Side-chain edits in a nanobody designed against an EndoU domain-containing protein

Target, from Ruminiclostridium herbifermentans: MENKILYGERSNGNKLIGGHSPQINNANPNYAVEVISENADGTKVVKFTTQYSNGNLAKIKTSTLFPENWSNKNIIDSIKTVGDTPPIGVRDNLTLHRGIVNGVEIDVIKDGNNVISGYPTGGKLTPGFNPVK

Starting nanobody (VHH): QVQLVESGGGLVQAGGSLRLSCAASGYKFGIWWMGWFRQAPGKEREGVAAMTRIHLKTLYADSVKGRFTISRDKGKNTVYLQMDSLKPEDTATYYCAAESGDKRTSDRLQWGQGTQVTVSS

Backbone model:
């Protein structure tokens, strides 16, 4: 879970899922990154690829990264904090949670009590969830 | 819609070289990423090399590092894969991939038709 959120992981067909840490940048020799835009809250929209542990390159992914000054610990702690709030949406057995931590809006997706995803919104709605009243 | 046309494949002896080309057309907003993938029969398609548009950062699969070089013509929407010191295990269909357009959250790649590379021992 943490490695997926921070650095991304391989899914079926070499698709890359996750990857939201500011450590995803061109100074990291295992990543190739193109910055598309920078949001007012310090988050960045990027396109990137990486090499998986099996030696293959990932397919290119668009992702929103947490601000450069956020540590990986702060990212994970913030995701857990947002995940502990009441959900704002549902899809099947998944819940969507949203909160602002240190000026960054974060979406967290849970399956029951398990966090399965967390990322900055970048001002964009997470699709596919029905609102909770 | 982007169209990608690969060329330069063929039959070559082990230790030989080939240069693949991929020409891109039909895009509105430029090409954000270009890369090369390959697929051998019965295997998953794997990434080989990728290049960013602005910073020209390259990334290679471990299996090809030091032997393959991705490059790009600045004045043309053409990406190349120089393949040196070819091995029989490099035998595969090679595909160009690109992402073009203005969609900032799009992960959809456009694919070429592929070009066959066969390396005999």
């Amino acid at each position: 879970m943490e490695n997926k959120i921070l650095y991304g992981e391989r899914s079926n067909g070499n698709k890359l899922i996750g990857g939201h840490s500011p450590q995803i940048n061109n100074a990291n020799p295992n990543y190739a990154v193109e910055v598309i835009s920078e949001n007012a809250d310090g988050t960045k929209v990027v396109k990137f690829t990486t090499q998986y542990s099996n030696g293959n390159l990932a397919k290119i992914k668009t992702s929103t990264l947490f601000p450069e000054n956020w540590s990986n610990k702060n990212i994970i702690d913030s995701i857990k904090t947002v995940g502990d709030t009441p959900p704002i949406g549902v899809r099947d057995n998944l819940t969507l949670h949203r909160g602002i931590v240190n000026g960054v809006e974060i979406d967290v997706i849970k399956d029951g009590n398990n966090v399965i995803s967390g990322y900055p919104t970048g001002g964009k709605l997470t699709p596919g969830f029905n609102p909770v009243k | 819609q982007v169209q990608l046309v690969e060329s330069g494949g063929g039959l070559v002896q082990a230790g030989g070289s080939l240069r693949l080309s991929c020409a891109a057309s039909g895009y509105k907003f430029g090409i954000w990423w270009m890369g090369w993938f390959r697929q051998a029969p019965g295997k998953e398609r794997e990434g080989v090399a990728a290049m960013t548009r602005i910073h020209l950062k390259t990334l290679y699969a471990d299996s090809v590092k030091g032997r393959f070089t991705i490059s790009r013509d600045k004045g043309k929407n053409t990406v190349y894969l120089q393949m040196d010191s070819l091995k029989p295990e490099d035998t595969a269909t090679y595909y160009c991939a690109a992402e073009s357009g203005d969609k900032r959250t799009s992960d959809r790649l456009q694919w070429g038709q592929g070009t066959q590379v066969t390396v005999s021992s």

The site on this EndoU domain-containing protein spans strand residues around Y31–I36 and K47–Q51 and neighbouring loops, notably G55–I60. In the starting design, binder CDR2 lies along target A32–E34, CDR1 and CDR3 meet at target K47, and the framework reaches target R10, Q51 and K59. Numbering is sequential along each chain, without an antibody scheme.

All structures and outcomes here are computed predictions, not measurements. Each design is compared with the parent, the best design so far, and its edits are carried forward only if it does better. Edited positions always belong to the binder.

With W33Y/K103D, the design is predicted to roughly match the parent. In CDR1, the smaller tyrosine keeps target T49 and I60 but gives up A32, V33, K47 and F48, while binder T52 gains a hydrogen bond to target E34. CDR3 position 103 only grazes the target either way. The tryptophan's broad coverage appears dispensable.

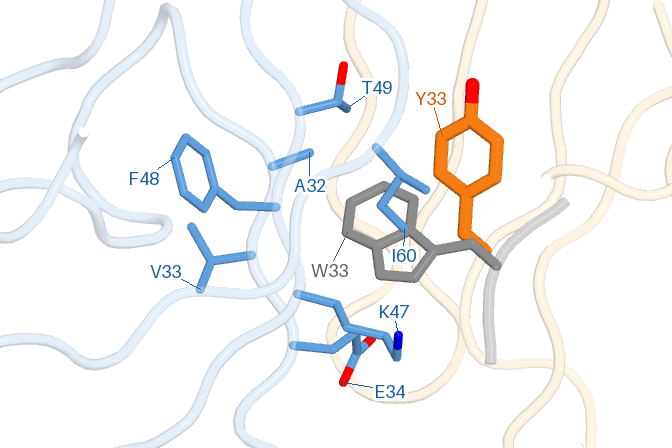
W33Y near target A32, K47, T49 and I60, with the old side chain gray, the new one orange and target residues blue. Each close-up shows one of several predicted models, with close polar atoms joined by dashes; a bond that most other predictions lack is treated as absent in the text.

For R53L/H55A, predicted binding improves, and this design becomes the parent. In CDR2, position 53 keeps its backbone hydrogen bond to target E34, and A55 adds another where histidine made only glancing contact. A small residue may let the loop settle against the strand, although the two edits are not separated.

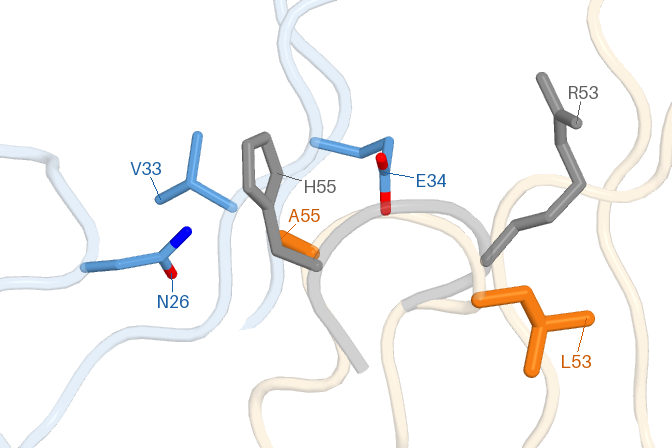
R53L/H55A beside target N26, V33 and E34.

In silico, the affinity of E99A/T105I declines relative to the parent. In CDR3, alanine still touches target I60 but loses the glutamate's packing and salt bridge with K47, and I105 hardly reaches the target. The lost charge pair is a likely cause, which a new backbone bond from binder S106 to target K47 does not offset.

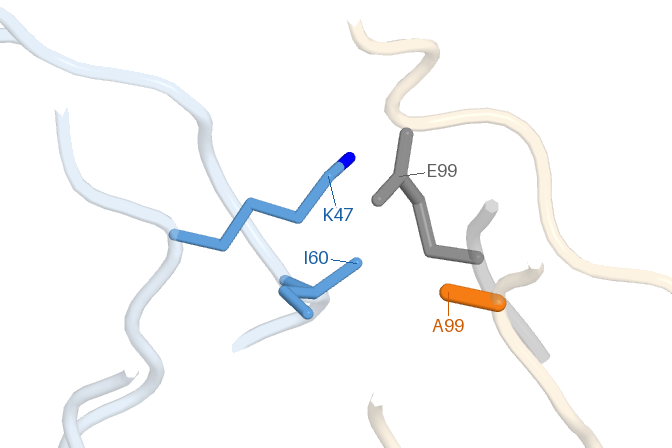
E99A beside target K47 and I60.

K57L/L59Y is expected to lower affinity sharply. In the parent's CDR2, K57 hydrogen-bonds to the backbone of target N26, N28 and Y31, and L59 nestles among target N30–A32, T49, T50 and L57. Leucine cannot donate the lysine's bonds and tyrosine may crowd its patch, but the variant cannot be placed reliably, so both explanations are inferences.

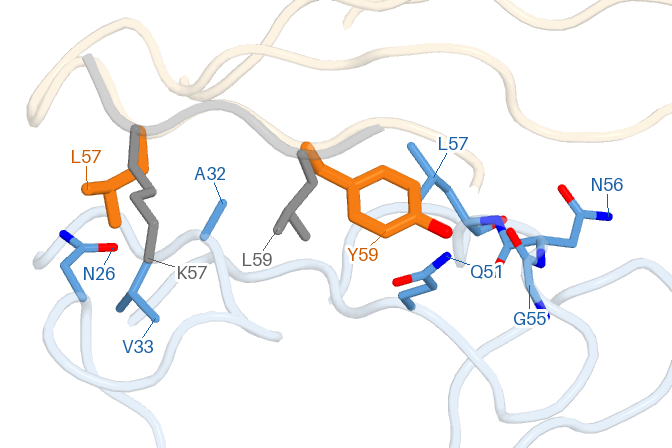
K57L/L59Y laid onto the parent's pose, near target N26, A32, Q51 and L57.

If T52W/K57Y is made, the parent is predicted to remain by far the better binder. Binder T52 in CDR2 fits against target A32, V33 and E34, where tryptophan may be too large, and the amine of binder K57 is again removed. No dependable complex emerges to apportion the loss.

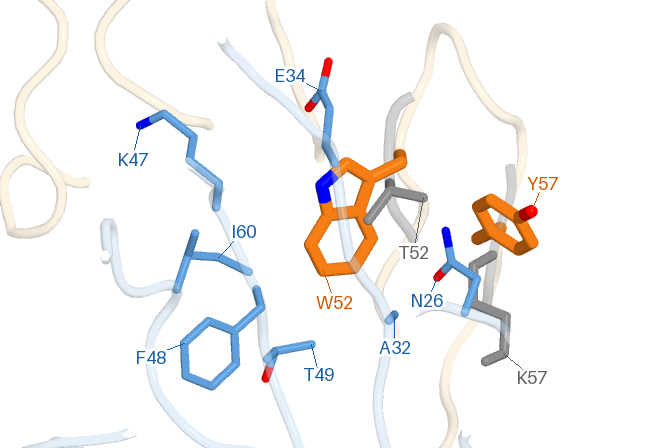
T52W/K57Y with target N26, A32, E34 and K47.

For T52R/L59F, modelled binding deteriorates greatly, and the binding mode is uncertain. Both edits enlarge side chains that rest on target A32 in the parent. Since binder K57 is retained, disturbing these two packing positions seems sufficient to disrupt the interface.

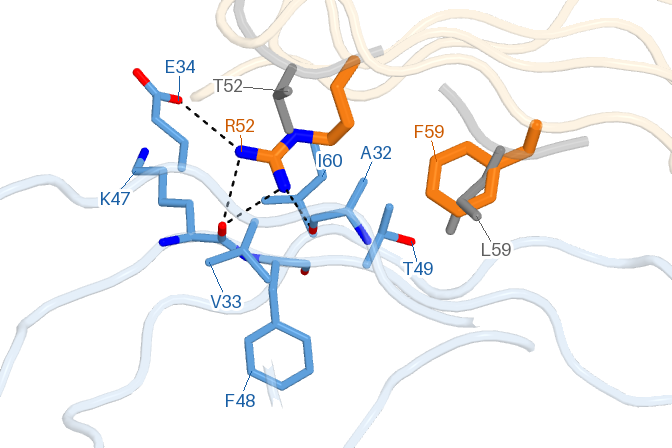
T52R/L59F with target A32, V33, E34 and T49.

The computed affinity of A55D/S106G falls far below the parent's. D55 trades the backbone bond to target E34 for a hydrogen bond to N26, and G106 in CDR3 leaves target T62. Binder D107 gains a salt bridge to target K47, but binder E44 loses its bridge to target R10. A carboxylate near the acidic E34 may be unfavorable, though the glycine could also contribute.

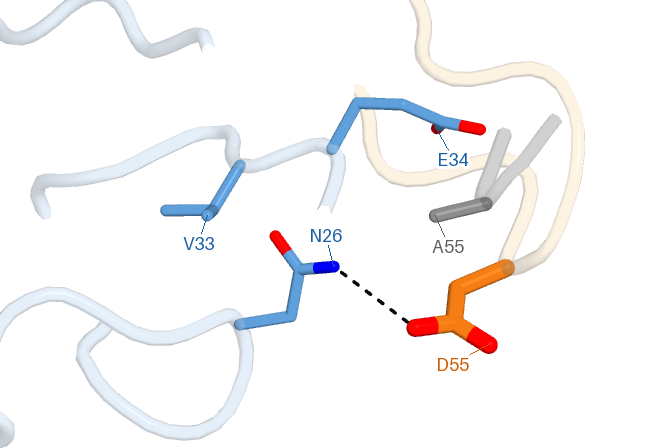
A55D beside target N26, V33 and E34.

In silico, E99Q/S106F should weaken binding substantially. Glutamine is about the size of glutamate but uncharged, and it keeps target I60 while losing K47. F106 exchanges packing on target T62 for a backbone bond to K47. This second setback on neutralizing position 99 suggests that its charge matters, although neither edit there is tested alone.

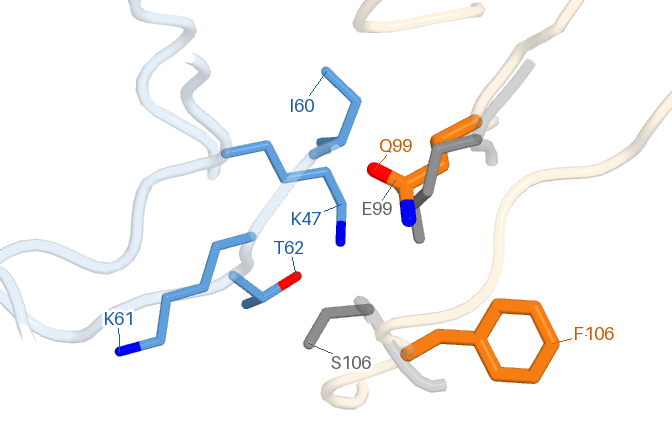
E99Q/S106F beside target K47, I60, K61 and T62.

With S106G/L109F, the design is expected to bind about as well as the parent. In CDR3, F109 keeps target K59 but loses I60, G106 has no lasting contact, and binder D107 again pairs with target K47. That glycine is tolerated here points toward A55D as the earlier liability.

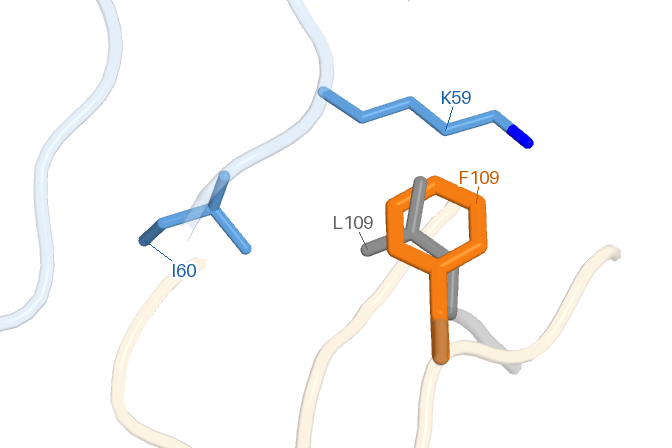
L109F beside target K59 and I60.

For W32V/L109E, predicted binding improves greatly, making this the new parent. E109 replaces nonpolar packing with a salt bridge to target K59, complementing the lysine's charge. In CDR1, V32 keeps target E34 and I36 but withdraws from K47, which now bonds to the backbone of binder D102. Binder G47 also gains a backbone-to-backbone bond with target L57. The charge pair, the reduced bulk or both may underlie the gain.

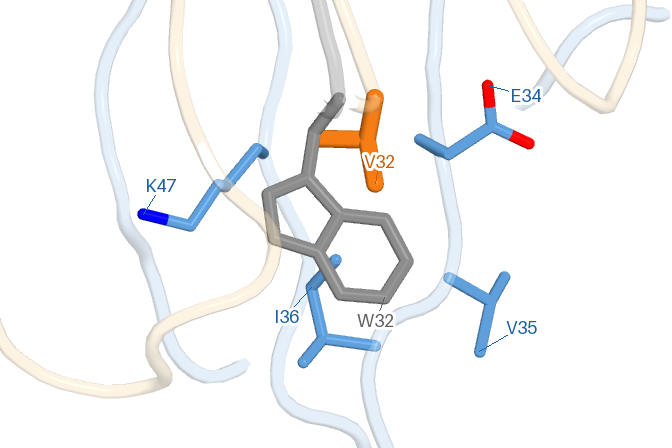
W32V beside target E34, V35, I36 and K47.

In silico, the affinity of V32W/T52Y drops steeply. Both aromatic residues find extensive contacts, but in a shifted pose, with Y52 leaving target V33 and E34 for the patch around N30, T49 and L57. Framework residues F37, E44 and G47 lose target K59, R10 and L57, respectively. The added bulk appears to displace the binder, so richer local contact need not mean a better interface.

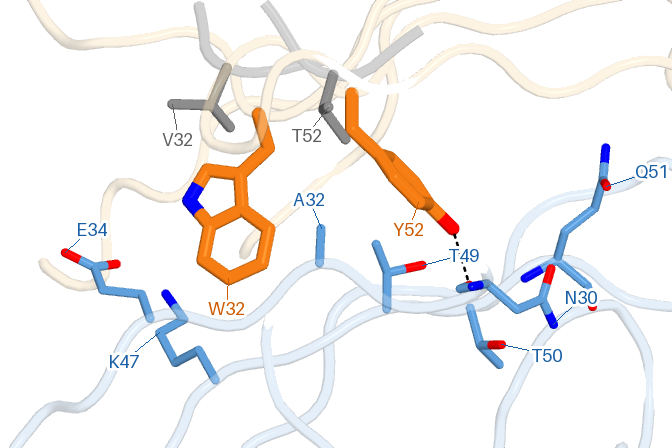
V32W/T52Y, with the parent laid onto the new pose, near target N30, A32, E34, K47 and Q51.

A55F/K57P is predicted to reduce affinity severely, and it yields no trustworthy pose. Proline removes the lysine's bonds to the target backbone and constrains CDR2, while phenylalanine adds bulk beside target E34. Either could unseat the loop.

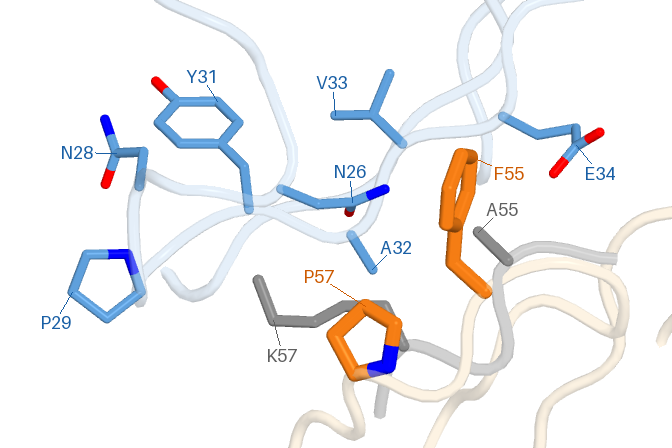
A55F/K57P with target N26, N28, Y31 and E34.

If A50Y/E109Y is made, the parent is approximately matched in predicted binding. In CDR2, Y50 packs against target T49 and L57, which alanine scarcely reaches, and bonds to the A58 backbone. Y109 swaps the salt bridge for packing on target K59 and I60 and a bond to the I60 backbone. These gains seem to balance the losses, which include contacts from framework F37, E44 and G47.

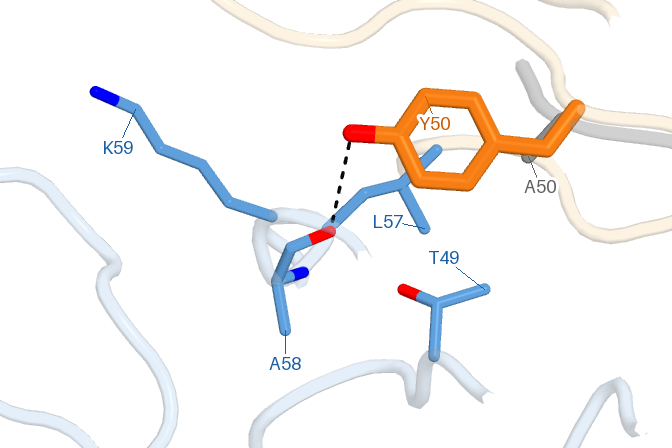
A50Y beside target T49, L57, A58 and K59.

For V32F/L59G, computed binding deteriorates sharply. Glycine removes the side chain that covers the patch around target Y31 and T49 and makes the backbone more flexible, while phenylalanine returns bulk to position 32. Without a reliable structure, the cause remains open.

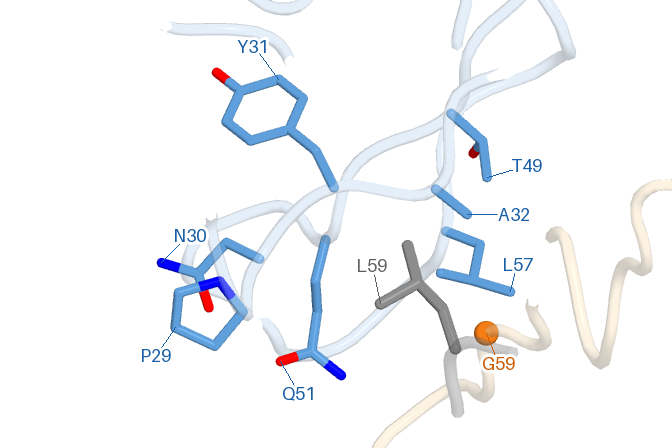
L59G with target N30, Y31, A32, T49 and L57.

The modelled affinity of A55T/L59S is on par with the parent's. S59 retains only target L57, but T55 keeps the backbone bond to target E34 and adds packing and a side-chain hydrogen bond there. Binder W33 and W111 also pick up target K59. Leucine at 59 is thus replaceable in this setting, perhaps because other contacts compensate.

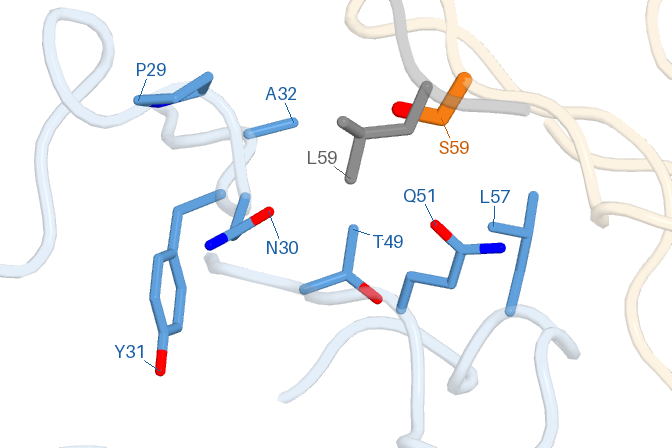
L59S with target N30, Y31, T49 and L57.

In silico, L53N/L59T should lower affinity greatly, and its placement on the target is unresolved. The parent's L53 binds target E34 through its backbone, which asparagine could also do. The β-branched threonine may fit poorly at 59, but given the tolerance of serine, the contacts do not readily explain so large a loss.

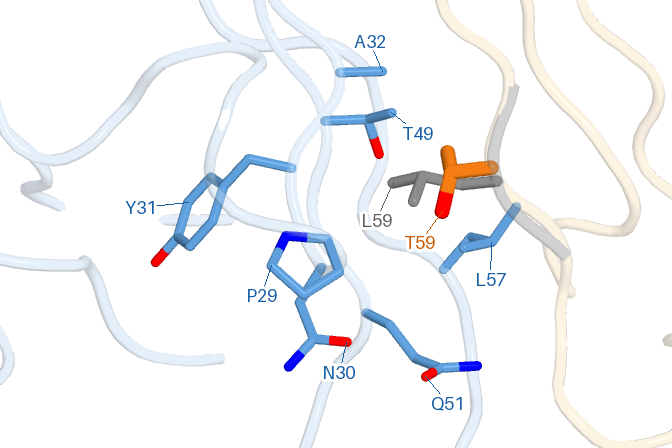
L59T with target N30, Y31, A32 and T49.

With W33Y/T105Y, the design is predicted to outperform the parent, and it takes its place. Y33 keeps target I60 and loses T49, while Y105 forms a backbone hydrogen bond to target K47, where threonine only brushed T62. Because W33Y earlier belongs to a neutral pair, T105Y is the likelier contributor, possibly by shaping CDR3, though the backgrounds differ.

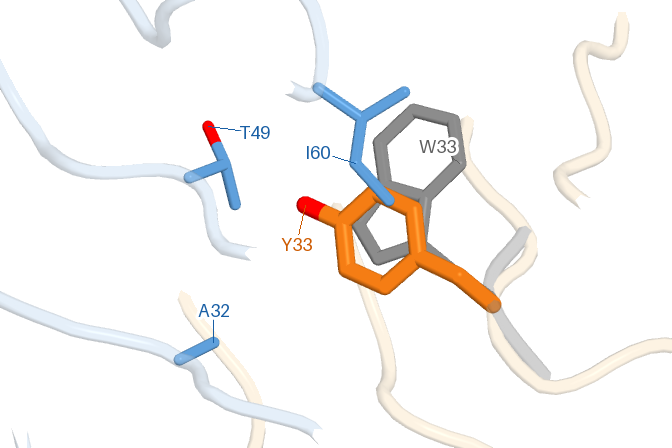
W33Y beside target A32, T49 and I60.

For L59I/K103Q, predicted binding worsens. Isoleucine preserves most of the leucine's contacts but loses target T49, and the bond between binder G47 and target L57 disappears. Q103 gains a hydrogen bond to target S37 and packing on V45. Branching close to the backbone at 59 may cost more than these additions supply.

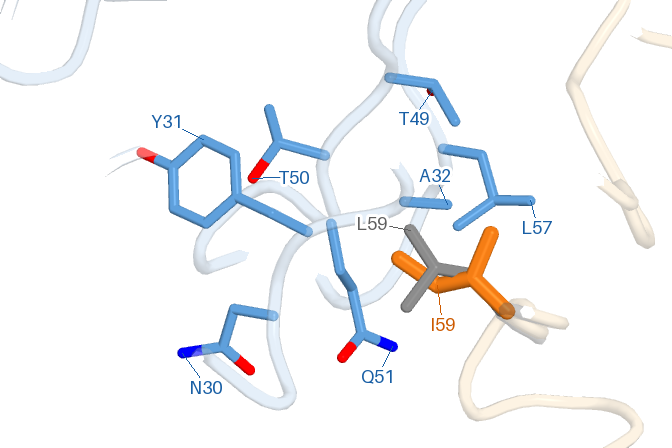
L59I beside target Y31, A32, T49, T50 and L57.

The best design overall carries W32V/W33Y/R53L/H55A/T105Y/L109E. Its interface is modelled with confidence, and it is predicted to bind far better than the starting nanobody.

Final sequence: QVQLVESGGGLVQAGGSLRLSCAASGYKFGIVYMGWFRQAPGKEREGVAAMTLIALKTLYADSVKGRFTISRDKGKNTVYLQMDSLKPEDTATYYCAAESGDKRYSDREQWGQGTQVTVSS

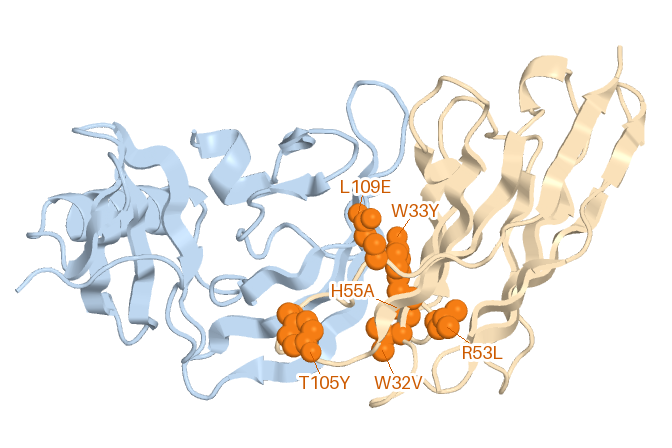
The final complex, with the target pale blue, the binder pale orange and side chains that differ from the start as orange spheres.

The predictions favor a binder that complements the target's two central lysines and fits closely along its A32–E34 strand, although paired edits make each positional preference an inference. Target K47 is best served by an acidic E99 together with CDR3 backbone bonds from S100, D102 and Y105. Target K59 suits glutamate at 109, with tyrosine a comparable alternative alongside A50Y. In CDR1, the favored residues are a compact valine at 32 and an aromatic at 33 against target I60.

In CDR2, the predictions favor a small threonine at 52, backbone bonds from 53–55 to target E34, a small neutral residue at 55, and lysine at 57 to reach the target backbone. Leucine is the best-supported choice at 59, with serine tolerated alongside A55T. Framework contacts, including those of F37, E44, G47 and D62, complete the interface. The changes to avoid are neutralizing E99, replacing K57, adding bulk at 32, 52 or 59, placing glycine or β-branched residues at 59, and putting an acidic or large aromatic side chain at 55.